Interviewer: A tryptophan, the bulkiest of side chains, sits on a helix in the binding site of our target, a SaV-like protein from an uncultured Caudovirales phage. Here are the sequences.

Target: MAHTMKLFKKTEWTKPFPEKLEKRVSRIPTAELEMWIDQSIYEVGRCLSGYTKSRDIFYLEEARVGAEALHAVVEELYKRSVK

Starting minibinder: LAEIRSLIDQMKAIHKKVLKKKKVTRTQMKRQEKLFNKASVKVTKALNDAIAAGAPKAKIDETEDLYAAVFGLAFIFMILIMKYFDPNEPDDDN

The predicted pose of the binder on its target:
């Protein structure tokens, strides 16, 4: 029962000031970012498949959001790896 | 499965409003959390029950699709929070 959706933790969304996605991603531990890659790939694929079958713009908008997150995560992991 | 689909439709409605306004409110976060908690419990039980009962492949596939939708919506909503939630701005739900 406890932590079925840890991404809704108060501390994550109570941080002040608007931030770009890239800055928020840079604060996430590497292990968690690696799990985000799997989720992002799966969800983008699922949404793009839904779009091609239905042509519902909602799926394309969701895929766009997921792709943006995947890009931010890949860029951050690359930066950490080349240091 | 009809109740799970209704919960999914309500979660989608929140996403649609956020994408249109480019803004996530605290009220939407609380509502989406409640919807996700209820939907995730129900869909997980439905999937486990269908597998344990040896339900036809089509029933299991349908339930797996709902499972994926519930968790996919939650994942995307976390990204929407990161993009569009401003903790310094009060909710304007007059």
């Amino acid at each position: 029962m406890a932590h079925t959706m840890k991404l809704f933790k108060k501390t994550e969304w109570t941080k002040p000031f608007p931030e770009k996605l890239e800055k928020r991603v840079s604060r996430i531990p590497t292990a968690e970012l690696e799990m985000w890659i799997d989720q992002s790939i799966y969800e983008v694929g699922r949404c793009l498949s839904g779009y091609t079958k239905s042509r519902d713009i909602f799926y394309l908008e969701e895929a766009r959001v997921g792709a943006e997150a995947l890009h931010a995560v890949v860029e951050e992991l690359y930066k950490r790896s080349v240091k | 499965l009809a109740e799970i689909r209704s919960l999914i439709d309500q979660m989608k409605a929140i996403h649609k409003k956020v994408l249109k306004k480019k803004k996530v409110t605290r009220t939407q976060m609380k509502r989406q959390e409640k919807l996700f908690n209820k939907a995730s419990v129900k869909v997980t039980k439905a999937l486990n029950d269908a597998i344990a009962a040896g339900a036809p492949k089509a029933k299991i596939d349908e339930t797996e699709d709902l499972y994926a939708a519930v968790f996919g919506l939650a994942f995307i909503f976390m990204i929407l929070i990161m993009k569009y939630f401003d903790p310094n701005e009060p909710d304007d739900d007059n």

What meets that tryptophan?

Designer: Phe75, Ile79 and Met82, on the binder's third helix, pack against it at target position 36. Binder helix 1 lies by the target's Phe58 and Glu62, and helix 2 by its Phe8 and Trp13. All structures and binding outcomes here are computed estimates, with nothing measured.

Interviewer: Tell me plainly whether A68Y, I76K and F77D, together on helix 3, help or harm binding.

Designer: They harm predicted binding badly. Ala68 originally touches the target's Tyr42, Ile76 its Glu43, Glu62 and Val65, and Phe77 its Phe8. Afterwards, no reliable pose emerges. Charging two greasy contact residues is a plausible cause. The start remains the incumbent, our best so far.

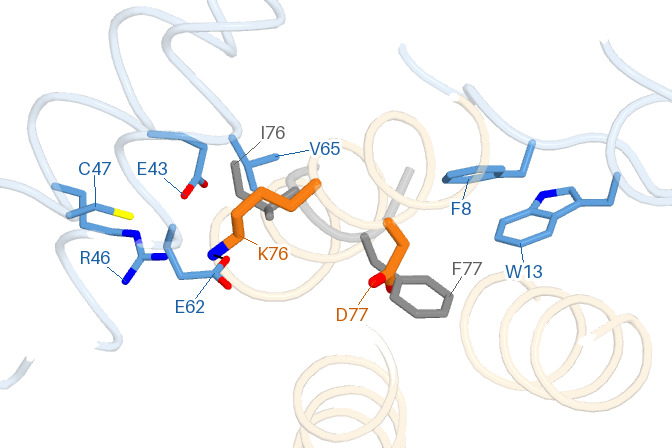
I76K and F77D near target Phe8, Glu43, Glu62 and Val65, with old side chains gray, new ones orange and target residues blue. Each close-up shows one of several predicted models, with close polar atoms joined by dashes; the description keeps to bonds found in a majority of the models.

Interviewer: Could M29I, on helix 2, give a tighter hold?

Designer: No, the predicted hold stays similar. Isoleucine rests against the target's Trp13 as methionine does, so either hydrophobic shape seems adequate. The incumbent stays.

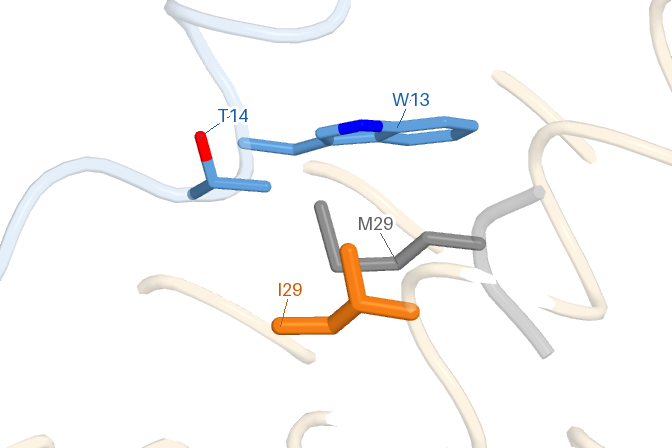
M29I beside target Trp13 and Thr14.

Interviewer: Explain what R26F on helix 2, with A74F and F77Y on helix 3, does to binding.

Designer: The set impairs modelled binding and is dropped. Binder positions 26 and 74 make no lasting target contact before or after, while Tyr77 loses phenylalanine's contact with the target's Phe8. The added hydroxyl may suit that nonpolar neighbour poorly.

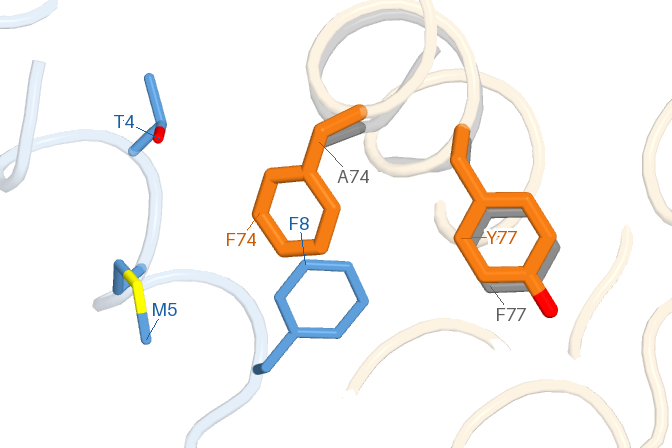
A74F and F77Y near target Thr4, Met5 and Phe8.

Interviewer: Does L19R, on helix 1, help or harm?

Designer: It helps, in the prediction. Leucine only packs against the target's Glu61. Arginine keeps that contact and forms salt bridges to both Glu61 and Glu62, so a long, positive side chain appears to suit this acidic patch. This design becomes the incumbent.

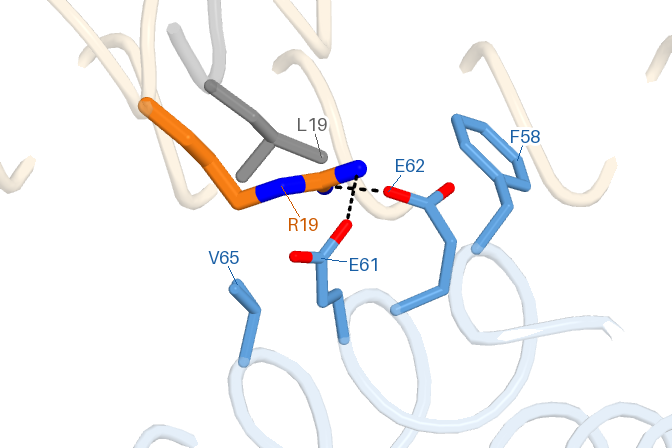
L19R with target Phe58, Glu61 and Glu62.

Interviewer: Could E64A, A68E and I79V, on helix 3, tighten the hold?

Designer: No, the computed hold is much the same. Binder position 64 stays off the target. Glu68 hydrogen-bonds to the target's Tyr42 and packs against Arg46, both of which alanine only grazes. Val79 keeps isoleucine's target partners, Trp36, Val65 and Ala69. The extra contacts bring no net gain, and the incumbent stands.

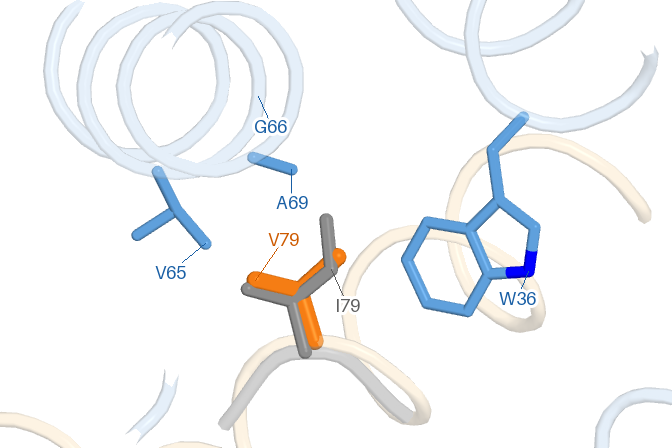
I79V among target Trp36, Val65 and Ala69.

Interviewer: What do A68M, M82Y and K83R, on the same helix, do?

Designer: They impair predicted binding and are discarded. Met68 packs against the target's Tyr42, and Arg83 preserves lysine's salt bridge to target Glu68. Tyr82 keeps Trp36 and reaches Ile28 on the target, but loses methionine's packing with Trp13, Leu21, Arg24 and Val25. A rigid ring may fit there less well than a flexible chain.

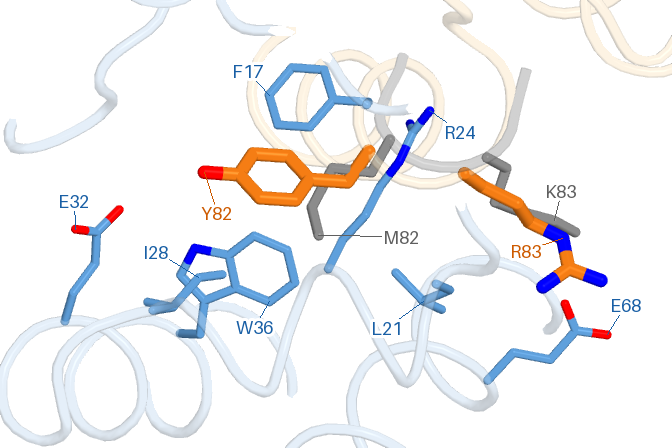
M82Y and K83R near target Leu21, Arg24, Ile28, Trp36 and Glu68.

Interviewer: Tell me plainly whether H15E and K16E on helix 1, plus F36L on helix 2, help or harm.

Designer: They do great harm to modelled binding. Both glutamates still touch the target's Phe58, but Glu15 puts a negative charge beside target Glu62, where histidine makes a hydrogen bond. Leu36 also loses phenylalanine's contact with target Phe8. Repulsion probably contributes, and none is kept.

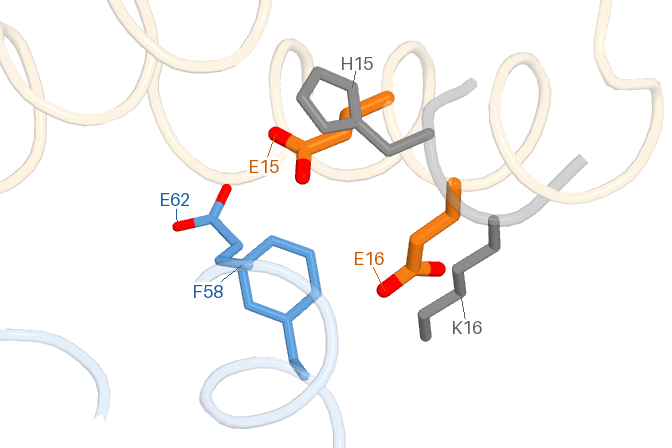
H15E and K16E by target Phe58 and Glu62.

Interviewer: Could F71Y and K83M on helix 3, with D86F in the following loop, give a tighter hold?

Designer: Yes, a tighter predicted hold. The ring at binder position 71 switches from the target's His3 to Met1. Met83 trades lysine's salt bridge to target Glu68 for packing against Leu21, Val65 and Glu68 itself. Phe86 brushes target Arg24, where aspartate has no steady partner. Broader nonpolar contact may explain the gain, though no single replacement can claim it. All three enter the incumbent.

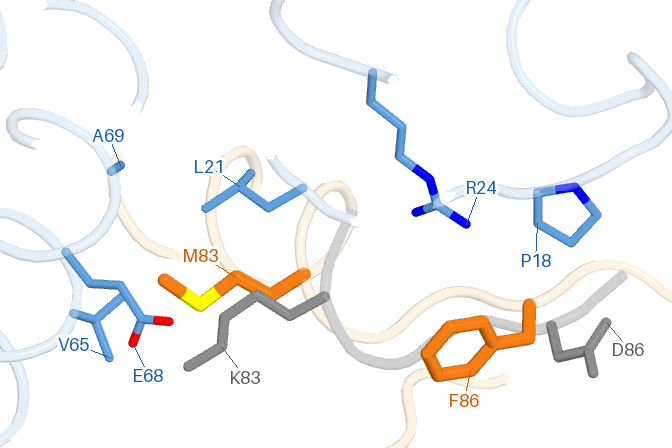
K83M and D86F near target Leu21, Arg24, Val65 and Glu68.

Interviewer: Explain what I79F, on helix 3, does.

Designer: It leaves computed binding about unchanged. Phenylalanine retains the target's Trp36 and Ala69 but loses Val65, while binder Met82 picks up target Leu21 and Val25. These shifts may offset each other. The incumbent keeps isoleucine.

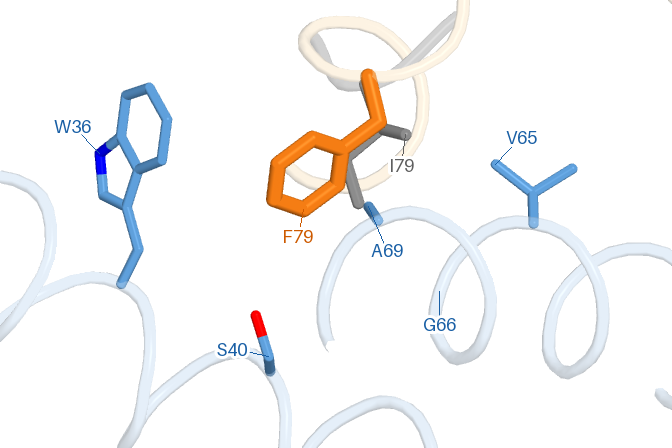
I79F among target Trp36, Val65 and Ala69.

Interviewer: Does M29I on helix 2 help or harm when joined by F86D and E89S in the loop?

Designer: The combination harms predicted binding and is set aside. Ile29 still meets the target's Trp13, and binder position 89 stays free. Asp86 touches target Phe17, whereas phenylalanine skims Arg24. These contacts don't explain the decline.

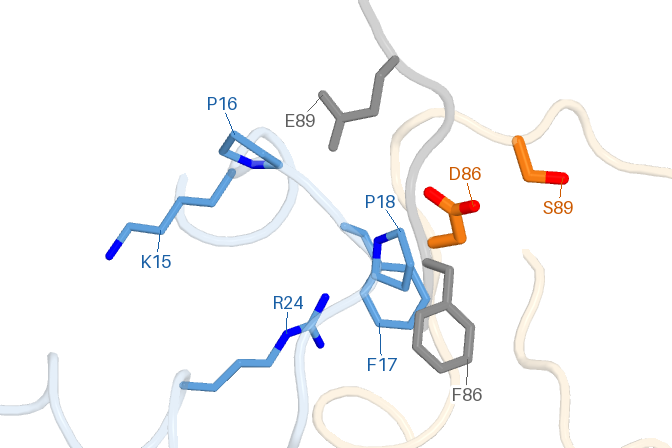
F86D and E89S near target Phe17 and Arg24.

Interviewer: Could L80F, on helix 3, strengthen the hold?

Designer: No, the modelled hold is far looser. Phenylalanine touches the target's Val65 as leucine does, but the pose shifts. Binder His15 and Arg19 stop packing on target Phe58, and Ile79 leaves Val65. The ring seems too bulky, so leucine stays.

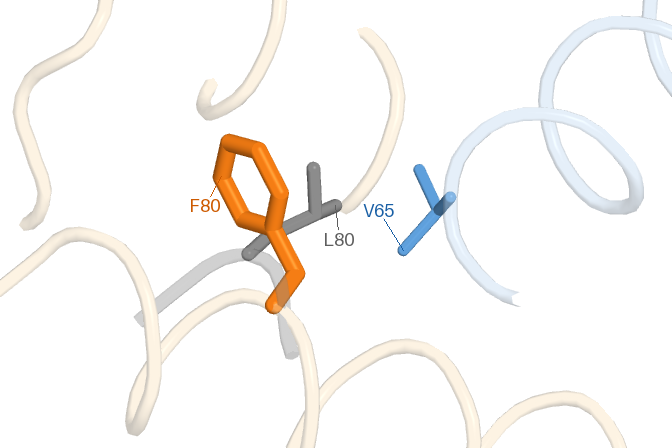
L80F beside target Val65.

Interviewer: What do A68Q and A69D on helix 3, with D91H in the tail, do to binding?

Designer: They leave it about the same in the prediction. Gln68 adds hydrogen bonds with the target's Tyr42 and Arg46 to alanine's simple Arg46 contact. Asp69 forms a salt bridge with Arg46, which alanine hardly reaches, and hydrogen-bonds to target Tyr59. Binder position 91 remains unengaged. Perhaps the new bonds only repay the cost of displacing water. The incumbent holds.

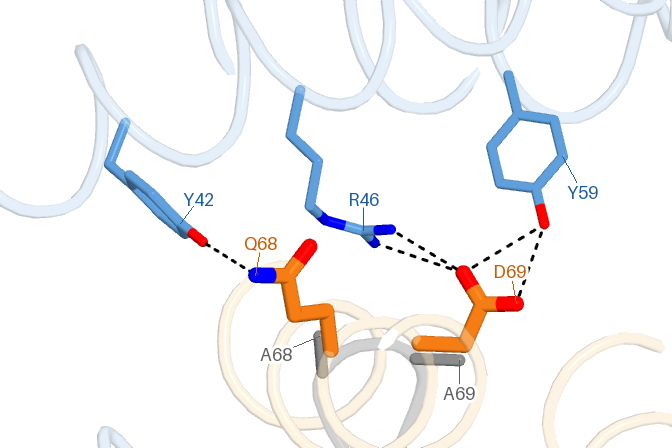
A68Q and A69D with target Tyr42, Arg46 and Tyr59.

Interviewer: Tell me plainly whether H15K, on helix 1, helps or harms.

Designer: It harms predicted binding severely. Histidine packs against the target's Phe58 and hydrogen-bonds to Glu62, while lysine yields no dependable pose. A positive charge alone seems no substitute for a compact, polar ring, and His15 stays.

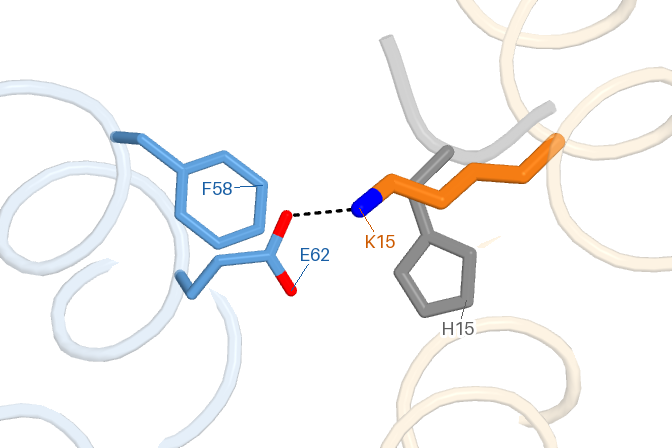
H15K by target Phe58 and Glu62.

Interviewer: Could the loop replacement E89S give a tighter hold by itself?

Designer: No, the computed hold stays similar, as does the incumbent. Neither side chain settles against the target. With M29I also neutral alone, though on the starting design, suspicion for their earlier joint decline falls on F86D.

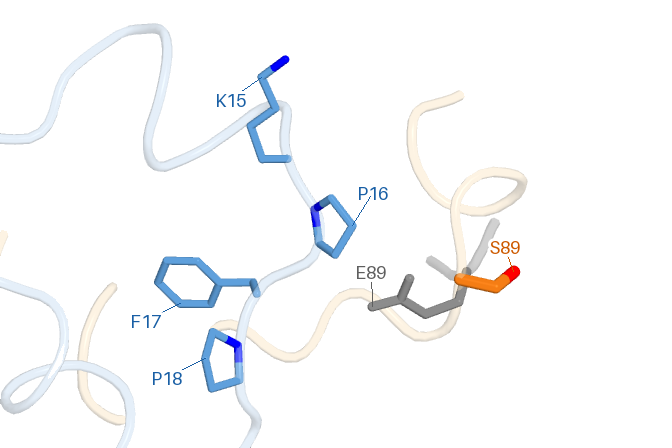
E89S near target Lys15, Pro16 and Phe17.

Interviewer: Explain what M78W and I79L on helix 3 do alongside D91N in the tail.

Designer: They impair modelled binding and go no further. Trp78 keeps methionine's contact with the target's Leu7 but exchanges Thr4 for Trp36. Leu79 loses Trp36 while keeping Val65 and Ala69, and Asn91, like aspartate, stays clear of the target. The larger ring may crowd its neighbour.

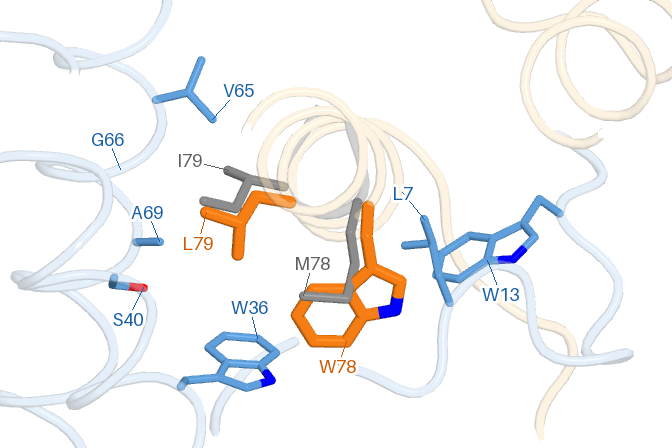
M78W and I79L around target Leu7, Trp36, Val65 and Ala69.

Interviewer: Does H15F on helix 1, with Y71F and A74M on helix 3, help or harm?

Designer: It harms greatly, by prediction. Phe15 touches the target's Phe58 and Glu61 but lacks histidine's hydrogen bond to Glu62. Binder positions 71 and 74 lose their contact with target Met1 and, faintly, Thr4. The pose moves, and binder Arg19 loses its Glu62 salt bridge and nears the target's like-charged Arg64. His15 may help set the alignment. The incumbent remains.

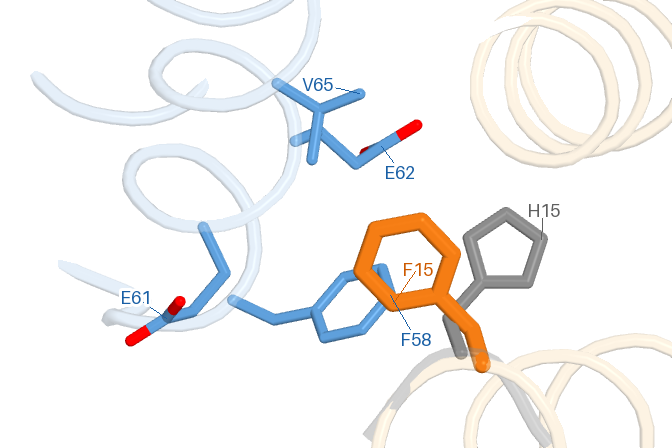
H15F near target Phe58, Glu61 and Glu62, with the old binder laid onto the new pose.

Interviewer: Could L80W, on helix 3, tighten the hold?

Designer: No, the expected hold is much looser. Tryptophan loses leucine's contact with the target's Val65, and binder Met83 comes off target Glu68. As with phenylalanine, there seems to be too little room. Leucine is retained.

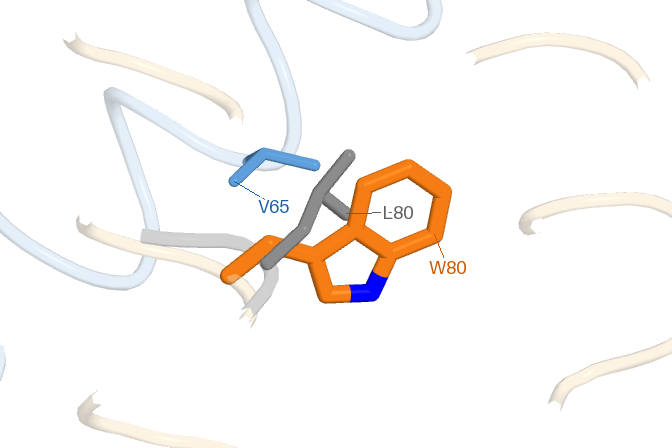
L80W near target Val65.

Interviewer: What does E33W on helix 2 do together with A68D and F75K on helix 3?

Designer: The set sharply impairs predicted binding and is rejected. Trp33 meets the target's Met5 where glutamate meets Phe8, and Asp68 has less contact with target Arg46 than alanine does. Lys75 forms a salt bridge to target Glu43 but gives up phenylalanine's packing on Trp36, Gln39 and Ser40. One charge pair probably cannot replace that broad contact.

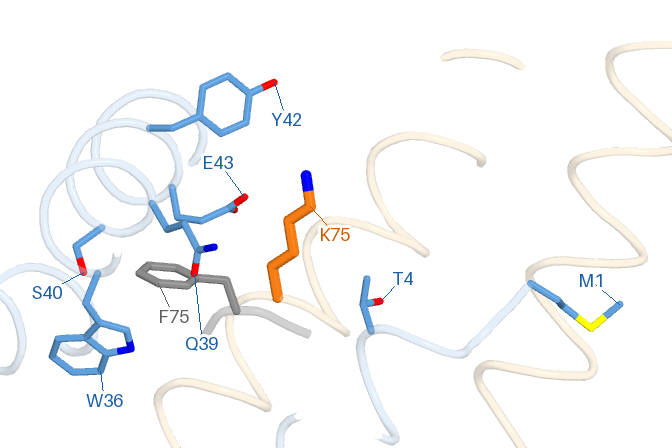
F75K with target Trp36, Gln39, Ser40 and Glu43.

Interviewer: Tell me plainly whether I81P, on helix 3, helps or harms.

Designer: It harms computed binding heavily. Isoleucine packs against the target's Trp13, and its backbone hydrogen-bonds to target Arg24. With proline, no credible pose appears, probably because proline disrupts helices. Isoleucine stays.

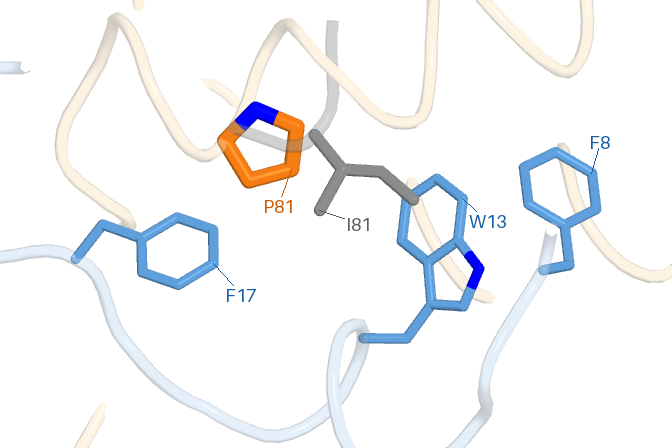
I81P near target Phe8, Trp13 and Phe17.

Interviewer: Which design is best overall?

Designer: The one carrying L19R, F71Y, K83M and D86F. Its modelled interface is confident, and it is predicted to bind better than the start.

Final sequence: LAEIRSLIDQMKAIHKKVRKKKKVTRTQMKRQEKLFNKASVKVTKALNDAIAAGAPKAKIDETEDLYAAVYGLAFIFMILIMMYFFPNEPDDDN

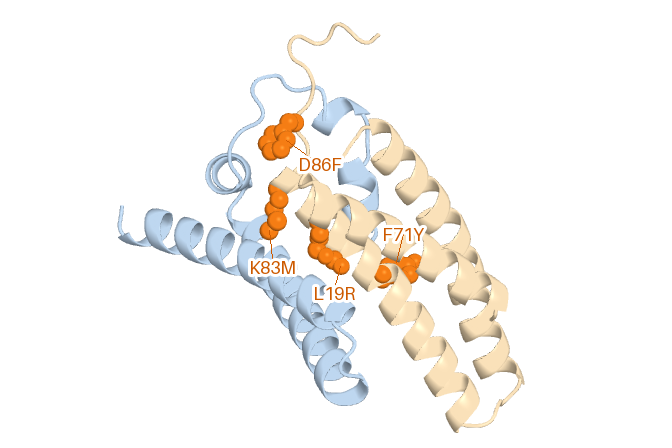
The final complex, with the target pale blue, the binder pale orange and side chains that differ from the start as orange spheres.

Interviewer: What does this target want from a binder?

Designer: The predictions favor a hydrophobic third helix, with Phe75, Ile76, Ile79, Leu80 and Met82 covering the target's Trp36 and Val65 region, and Phe77, Met78 and Ile81 meeting its Leu7, Phe8 and Trp13. On helix 1, they favor histidine at 15 for target Phe58 and Glu62, and arginine at 19 for Glu61 and Glu62. Binder Tyr71, Met83 and Phe86 are favored as a group.

Binder positions 29 and 79 tolerate some other hydrophobic shapes, while extra polar bonds from 68 and 69 bring no evident predicted gain. Avoid aromatic bulk at 80, proline at 81 and replacing His15. On the weaker evidence of combined replacements, also avoid charges at 75 to 77 and large rings at 78 and 82.